Engineer: Which surface of the target does this binder cover?

Analyst: A stretch of strands and neighbouring loops on a THAP4-like heme-binding beta-barrel domain-containing protein from Hymenoptera. The structures and the effects on binding discussed here are all computed, not measured.

Engineer: The target sequence is: MIRVPLHKALESLAWLEGTWRTENQGSGKYPTIKDFNYYDEISFMSLGQPMFNYTAQSFSNSDLKKPMHRETGFLKVNPGTNQVTLISAHNFGLTTIECGEITDKTINLNSTDITRIKEAKVPHVTQVRREFKLHDNCLEYVFYMATSNTPVLTEHLQAKYTKVSEEK

The starting design, a 74-residue helical minibinder, is: GDDDLWEEFEELVEEMEEALEDSMDEEEAEEYFSLLEDAAQRADDNKDEYLSYRVQFFAKHFYWSYADLQAQQQ

In silico complex, binder last:
Amino acid sequence: MIRVPLHKALESLAWLEGTWRTENQGSGKYPTIKDFNYYDEISFMSLGQPMFNYTAQSFSNSDLKKPMHRETGFLKVNPGTNQVTLISAHNFGLTTIECGEITDKTINLNSTDITRIKEAKVPHVTQVRREFKLHDNCLEYVFYMATSNTPVLTEHLQAKYTKVSEEK
Amino acid sequence: GDDDLWEEFEELVEEMEEALEDSMDEEEAEEYFSLLEDAAQRADDNKDEYLSYRVQFFAKHFYWSYADLQAQQQ
Repeated sequence: MIRVPLHKALESLAWLEGTWRTENQGSGKYPTIKDFNYYDEISFMSLGQPMFNYTAQSFSNSDLKKPMHRETGFLKVNPGTNQVTLISAHNFGLTTIECGEITDKTINLNSTDITRIKEAKVPHVTQVRREFKLHDNCLEYVFYMATSNTPVLTEHLQAKYTKVSEEK
Repeated sequence: GDDDLWEEFEELVEEMEEALEDSMDEEEAEEYFSLLEDAAQRADDNKDEYLSYRVQFFAKHFYWSYADLQAQQQ
């Protein structure tokens, strides 16, 4: 359920709004493991501005004091264009600016700036690319990464998520 | 050091991949996720951003692989 009306600049991204959770990869089958102790979620929350509040998190459900990963930021749209910018920060001390385009039900983002905490060790992450695509009511997510040791952008993750039903 | 954490993580990955080739109950899977939580914390403590990414990505992979294993065993 949308609590804040979607800004009109986000109309072409209405399909993205909401919370998306881990999904078994397959031909549309979604085995739910309700009692399993792992939680992986991506959220795009309407702010009434030409941007979503973006969060991603994973952790064990039995110990929420030790998250495996958290990412937070904003997915901004340049009004009147198909241009998007994702600004995000990771709990392990990395920040990124990623730019790209909306094409139909797909967003492609390529890093333009990556910075990190002063003490970060090598190899550094030097480039990321990610794709969000709506296909068969699933959010398909592909993540590519290059590092100072392996400087060729290489696929590191494929994931599928299902939108959580919003409360009425 | 640095190489030790990567070697420990690679060994954990290998063990978990081998376990996925057998049957695995929820208690075993939970223990593996606890080990991944520890790995993520150690990667962050060591300021190793690439290992931090690798741990989170493997957790996602392992979860899906385990979900597939559960579906096949019905």

Are p.Phe33Gly, p.Ala59Trp and p.Ala67Leu together predicted to leave binding intact?

Analyst: No, the prediction is impaired binding, so the starting design remains the current lead. In the binder's second helix, Phe33 rests against target Phe36 and Tyr38, whereas glycine holds no lasting contact. In the third helix, Trp59 trades target Tyr38 for Tyr39, Phe59, Ser60 and Met68, and Leu67 trades Asn24 for Ile33. Losing an aromatic ring for a helix-weakening glycine could be the cost, but no swap is tested alone.

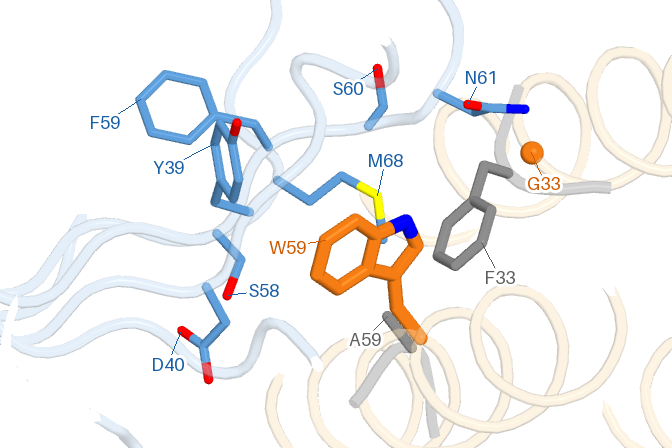
Swaps p.Ala59Trp and p.Phe33Gly near target Tyr39, Phe59, Ser60 and Met68, with old side chains gray, new ones orange and target residues blue. Each close-up shows one of several predicted models, with close polar atoms joined by dashes; some don't hold up in repeat predictions, and the text doesn't count them.

Engineer: Is complex formation favoured or disfavoured by p.Tyr50Val, p.Tyr53Phe and p.Trp64Gln?

Analyst: Favoured, in the model, and this variant becomes the current lead. All sit in the third helix. Binder Phe53 loses tyrosine's hydrogen bond to target His90 but stays among His90, Phe92, Leu94, Val125, Phe143 and Met145, a largely hydrophobic pocket that plausibly suits a plain ring. Val50 gives up target Met145 and His156, keeps Thr147 and adds Pro123. Gln64 only grazes target Thr22 and Lys160, where tryptophan lay against Thr22, Gln158 and Ala159 and bonded to Glu23's backbone. The credit belongs to the set.

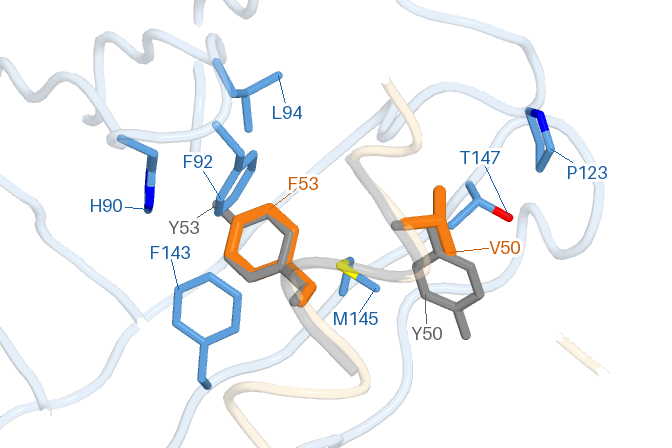
Swaps p.Tyr53Phe and p.Tyr50Val with target His90, Phe92, Leu94, Pro123, Phe143, Met145 and Thr147.

Engineer: Would replacing the current lead with the p.Glu26Pro variant improve our hit?

Analyst: No, it's predicted to be a lateral change, and the lead stays. Binder Glu26 leans on target Phe36, while proline just brushes Asp35 and Phe36. That second-helix contact seems to contribute little.

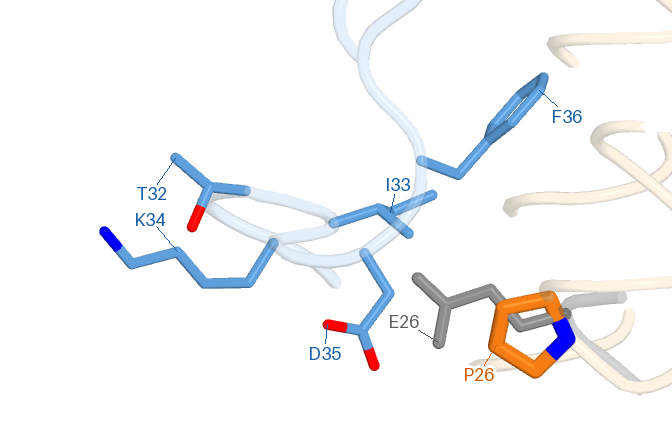
Swap p.Glu26Pro beside target Asp35 and Phe36.

Engineer: Do p.Glu49Arg, p.Phe53Leu and p.Phe57His reduce affinity for the target?

Analyst: Yes, predicted affinity falls sharply, and the variant is dropped. Binder Glu49, in the third helix, has a salt bridge with target Arg116 and a hydrogen bond to Val125's backbone. Arginine loses both, bonds to Phe92's backbone instead, and brings like charge toward Arg116. Leu53 no longer reaches target His90 or Leu94, and the more polar His57 loses Met145 and His156. Charge pairing and hydrophobic fit probably both suffer, though their shares can't be separated.

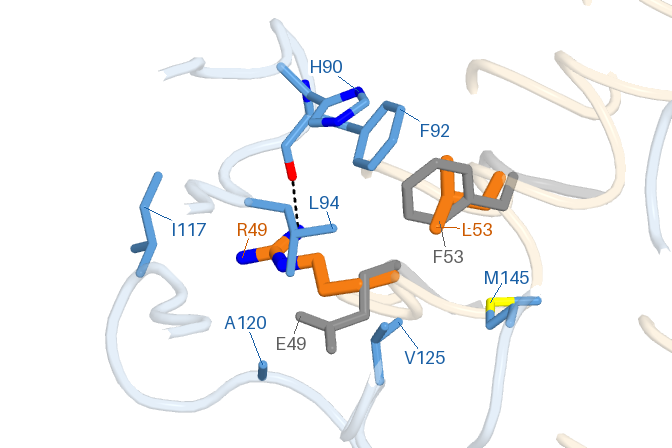
Swaps p.Glu49Arg and p.Phe53Leu with target His90, Phe92, Leu94, Ala120, Val125 and Met145.

Engineer: Relative to the current lead, would p.Asp44Ser, p.Glu49Asn and p.Phe53Asp be expected to raise or lower binding?

Analyst: Lower it, most likely, and by a lot, so the lead stands. Binder Ser44 touches target Phe92 just as aspartate does. Asn49 bonds to Phe92's backbone but lacks the Arg116 salt bridge, and Asp53 retains only Met145 from the pocket. A charge in such oily surroundings is usually costly. Both this variant and the last disturb binder positions 49 and 53, which points to that pair without singling out either.

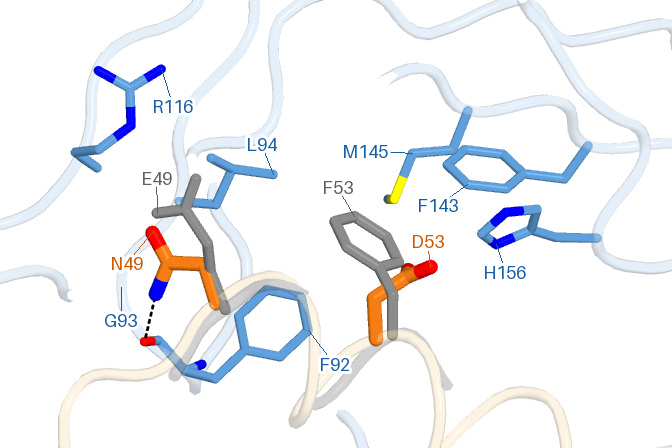
Swaps p.Glu49Asn and p.Phe53Asp with target Phe92, Leu94, Arg116, Phe143 and Met145.

Engineer: Does p.Glu37Ala leave binding intact?

Analyst: Yes, and it improves predicted binding, so it joins the current lead. Binder Glu37, in the second helix, hydrogen-bonds to target Ser60 and touches Met68. Alanine gives up that bond and nestles against Lys66 and Met68. Binder Ser34 gains hydrogen bonds to target Lys66, and binder Phe33 reaches Ser60, while several contacts with target Phe36 disappear. The small side chain may let the helix settle closer to the Lys66 loop.

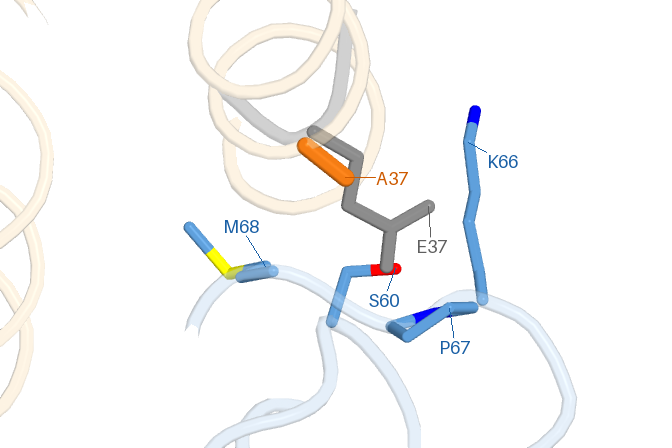
Swap p.Glu37Ala with target Ser60, Lys66, Pro67 and Met68.

Engineer: Is complex formation favoured or disfavoured by p.Tyr66Phe?

Analyst: Neither; it's modelled as unaffected, and the swap isn't kept. Binder Tyr66, late in the third helix, only skims target Asn37, and phenylalanine has no stable partner. The hydroxyl apparently does little here.

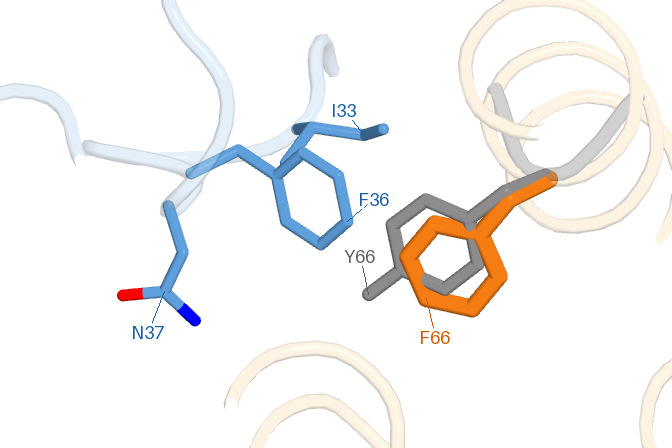
Swap p.Tyr66Phe near target Ile33, Phe36 and Asn37.

Engineer: Would moving to the p.Gln56Asn variant improve our hit?

Analyst: No, the prediction is a sideways step, so Gln56 stays. Both amides lie against target His69 from the third helix. The shorter asparagine adds a hydrogen bond to it, with no evident benefit, perhaps because that bond merely replaces one to water.

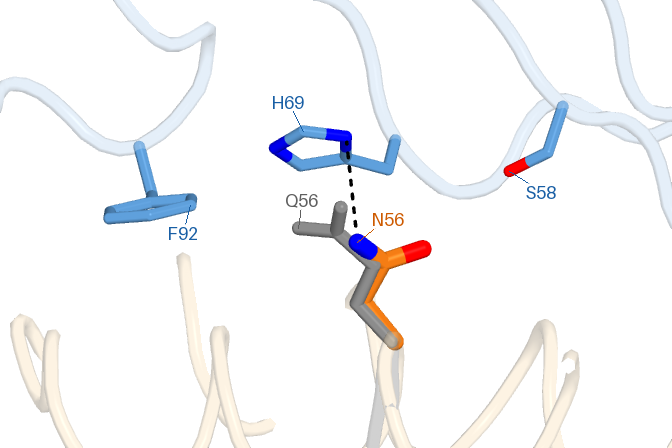
Swap p.Gln56Asn with target Ser58, His69 and Phe92.

Engineer: Does p.Lys47Asn reduce the binder's affinity?

Analyst: No, computed affinity stays about where it is, and so does the lead. In the loop between the binder's second and third helices, either residue touches target Glu119 and makes a backbone-to-backbone hydrogen bond with Lys121. That bond needs no particular side chain, which may explain the tolerance.

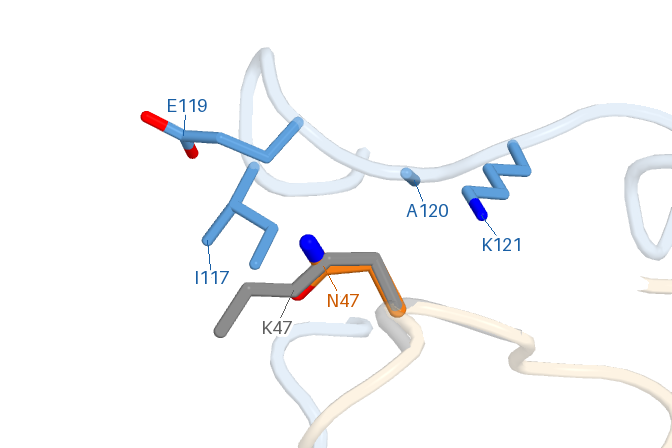
Swap p.Lys47Asn with target Glu119, Ala120 and Lys121.

Engineer: Would p.Phe33Glu, p.Lys60Ala and p.Tyr66Phe be expected to raise or lower binding?

Analyst: Lower it, most likely, so they aren't carried forward. Binder Glu33 keeps target Asn37 and Tyr38 but loses Ser60, and offers a charge in place of a ring. Binder Lys60, in the third helix, forms a salt bridge with target Asp40, bonds to Tyr161 and lies along Leu157; alanine retains only a faint touch of Leu157. Binder Phe66 meets target Phe36. Since that swap is neutral alone, suspicion falls on positions 33 and 60.

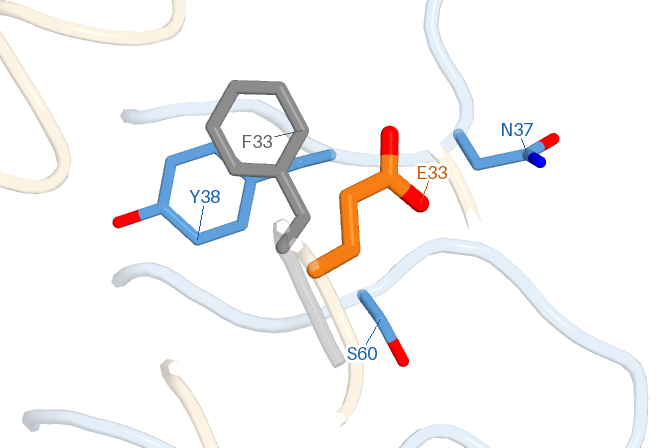
Swap p.Phe33Glu with target Asn37, Tyr38 and Ser60.

Engineer: Do p.Glu30Asn, p.Lys60His and p.Tyr63Ala leave binding intact?

Analyst: Yes, essentially untouched in the prediction, and the lead is unchanged. Binder Asn30 meets target Ser62, where glutamate grazed Asn37. Binder Ala63 keeps target Tyr38 but loses Thr22. His60 gives up the bonds to target Asp40 and Tyr161, yet still covers Leu157 and adds Ala159. So the salt bridge looks dispensable in this combination, and bulk against Leu157 may matter more.

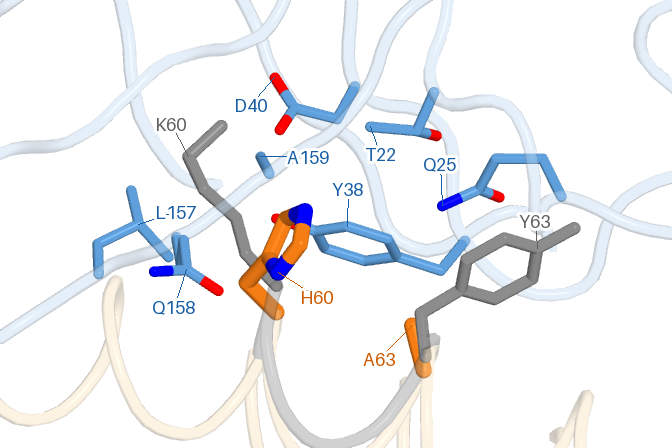
Swaps p.Lys60His and p.Tyr63Ala with target Thr22, Tyr38, Asp40, Leu157 and Ala159.

Engineer: Does p.Asp44Met favour or disfavour complex formation?

Analyst: Neither, by the prediction, so Asp44 stays. From the second helix, methionine keeps target Phe92 and adds Asn91, while binder Asn46 loses its hydrogen bond to target Lys121. The gain and loss may simply cancel.

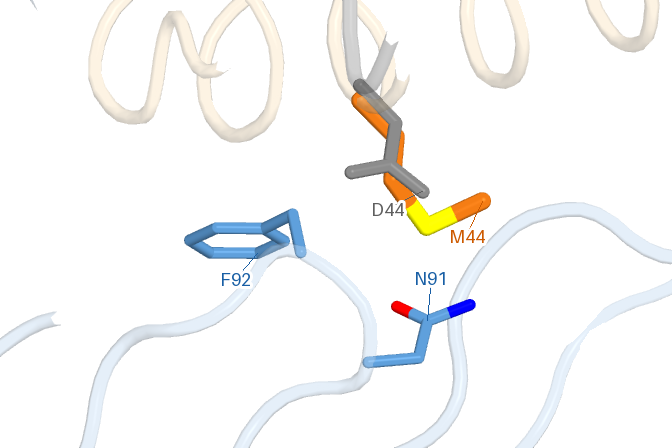
Swap p.Asp44Met with target Asn91 and Phe92.

Engineer: Would the variant with p.Glu30Asn alone be a better hit than the current lead?

Analyst: No, it's expected to be level, and it isn't adopted. Asparagine turns the second helix's glancing contact with target Asn37 into a closer one with a hydrogen bond. A polar bond at the rim probably earns little in competition with water.

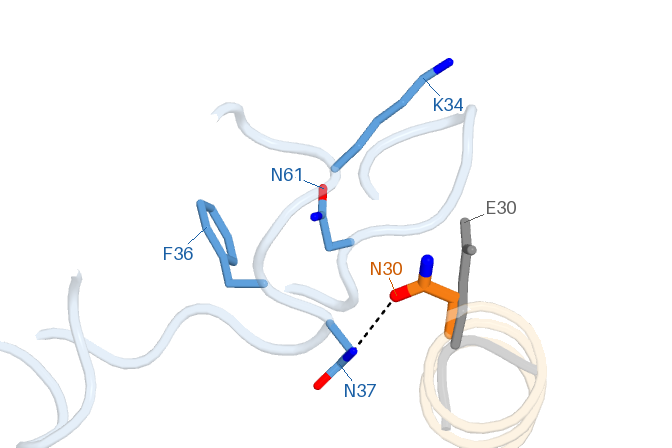
Swap p.Glu30Asn near target Phe36, Asn37 and Asn61.

Engineer: Does p.Tyr63Glu reduce affinity?

Analyst: No, predicted affinity is about the same, and the lead keeps Tyr63. Glutamate still touches target Tyr38 but loses Thr22, much as alanine does. This third-helix position seems not to need its ring.

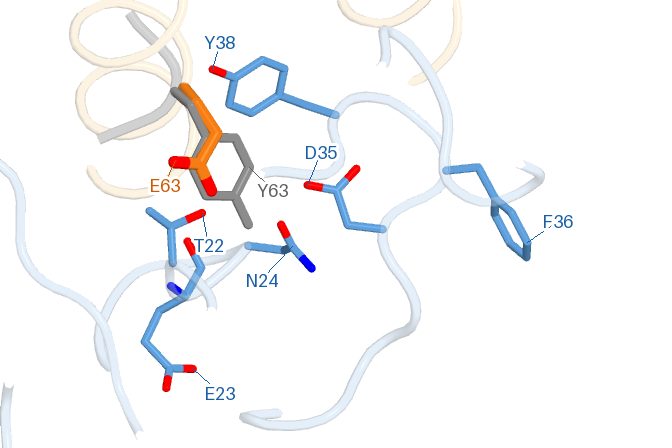
Swap p.Tyr63Glu near target Thr22 and Tyr38.

Engineer: Would p.Lys47Gly, p.Ser52Ala and p.Lys60His be expected to raise or lower binding?

Analyst: Neither; binding would likely be unchanged, so the lead holds. Binder Gly47 loses target Glu119 but preserves the backbone bond with Lys121. Ala52 touches target Phe92 as serine does. His60 trades the salt bridge and the Tyr161 bond for hydrogen bonds to target Tyr38 and Asp40, and again covers Leu157, which fits histidine being an adequate stand-in.

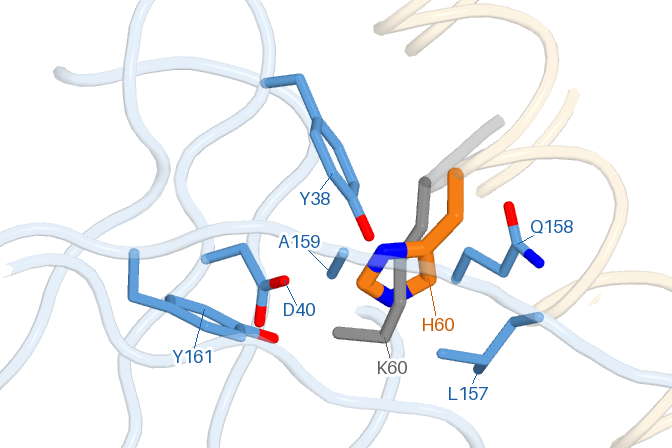
Swap p.Lys60His with target Tyr38, Asp40, Leu157 and Tyr161.

Engineer: Which design comes out best overall?

Analyst: The one carrying p.Glu37Ala, p.Tyr50Val, p.Tyr53Phe and p.Trp64Gln. It is predicted to bind better than the start, and its interface is modelled with confidence.

Its sequence is: GDDDLWEEFEELVEEMEEALEDSMDEEEAEEYFSLLADAAQRADDNKDEVLSFRVQFFAKHFYQSYADLQAQQQ

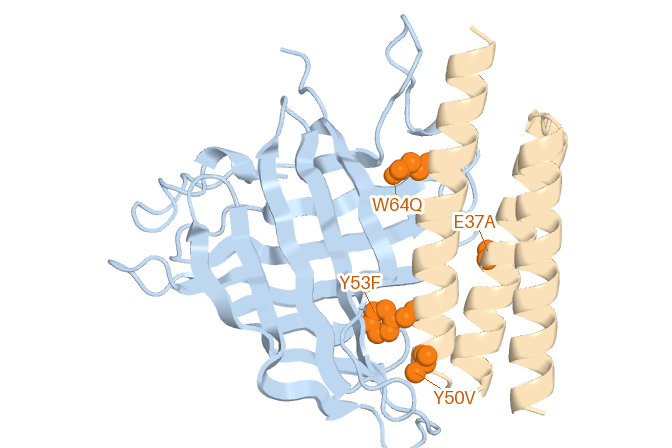
The whole final complex, with the target pale blue, the binder pale orange and side chains that differ from the start as orange spheres.

Engineer: What does this target want from a binder?

Analyst: The predictions favour a third-helix core: Phe53 in the pocket around target Phe92, Leu94, Val125, Phe143 and Met145, Phe57 beside it, and an acidic Glu49 facing target Arg116. Variants that shrink or polarise those rings while removing that acid fare worst, though these positions only ever change in groups.

They also favour a small alanine at binder position 37, against target Lys66 and Met68, the one gain traced to a single swap. Val50 and Gln64 help as a set with Phe53. On evidence from combined swaps, they favour keeping the ring at binder position 33 near target Tyr38, and lysine or histidine over alanine at 60, against target Leu157. Binder positions 26, 30, 44, 47, 52, 56, 63 and 66 show tolerance, and the extra hydrogen bonds at 30 and 56 bring no predicted gain.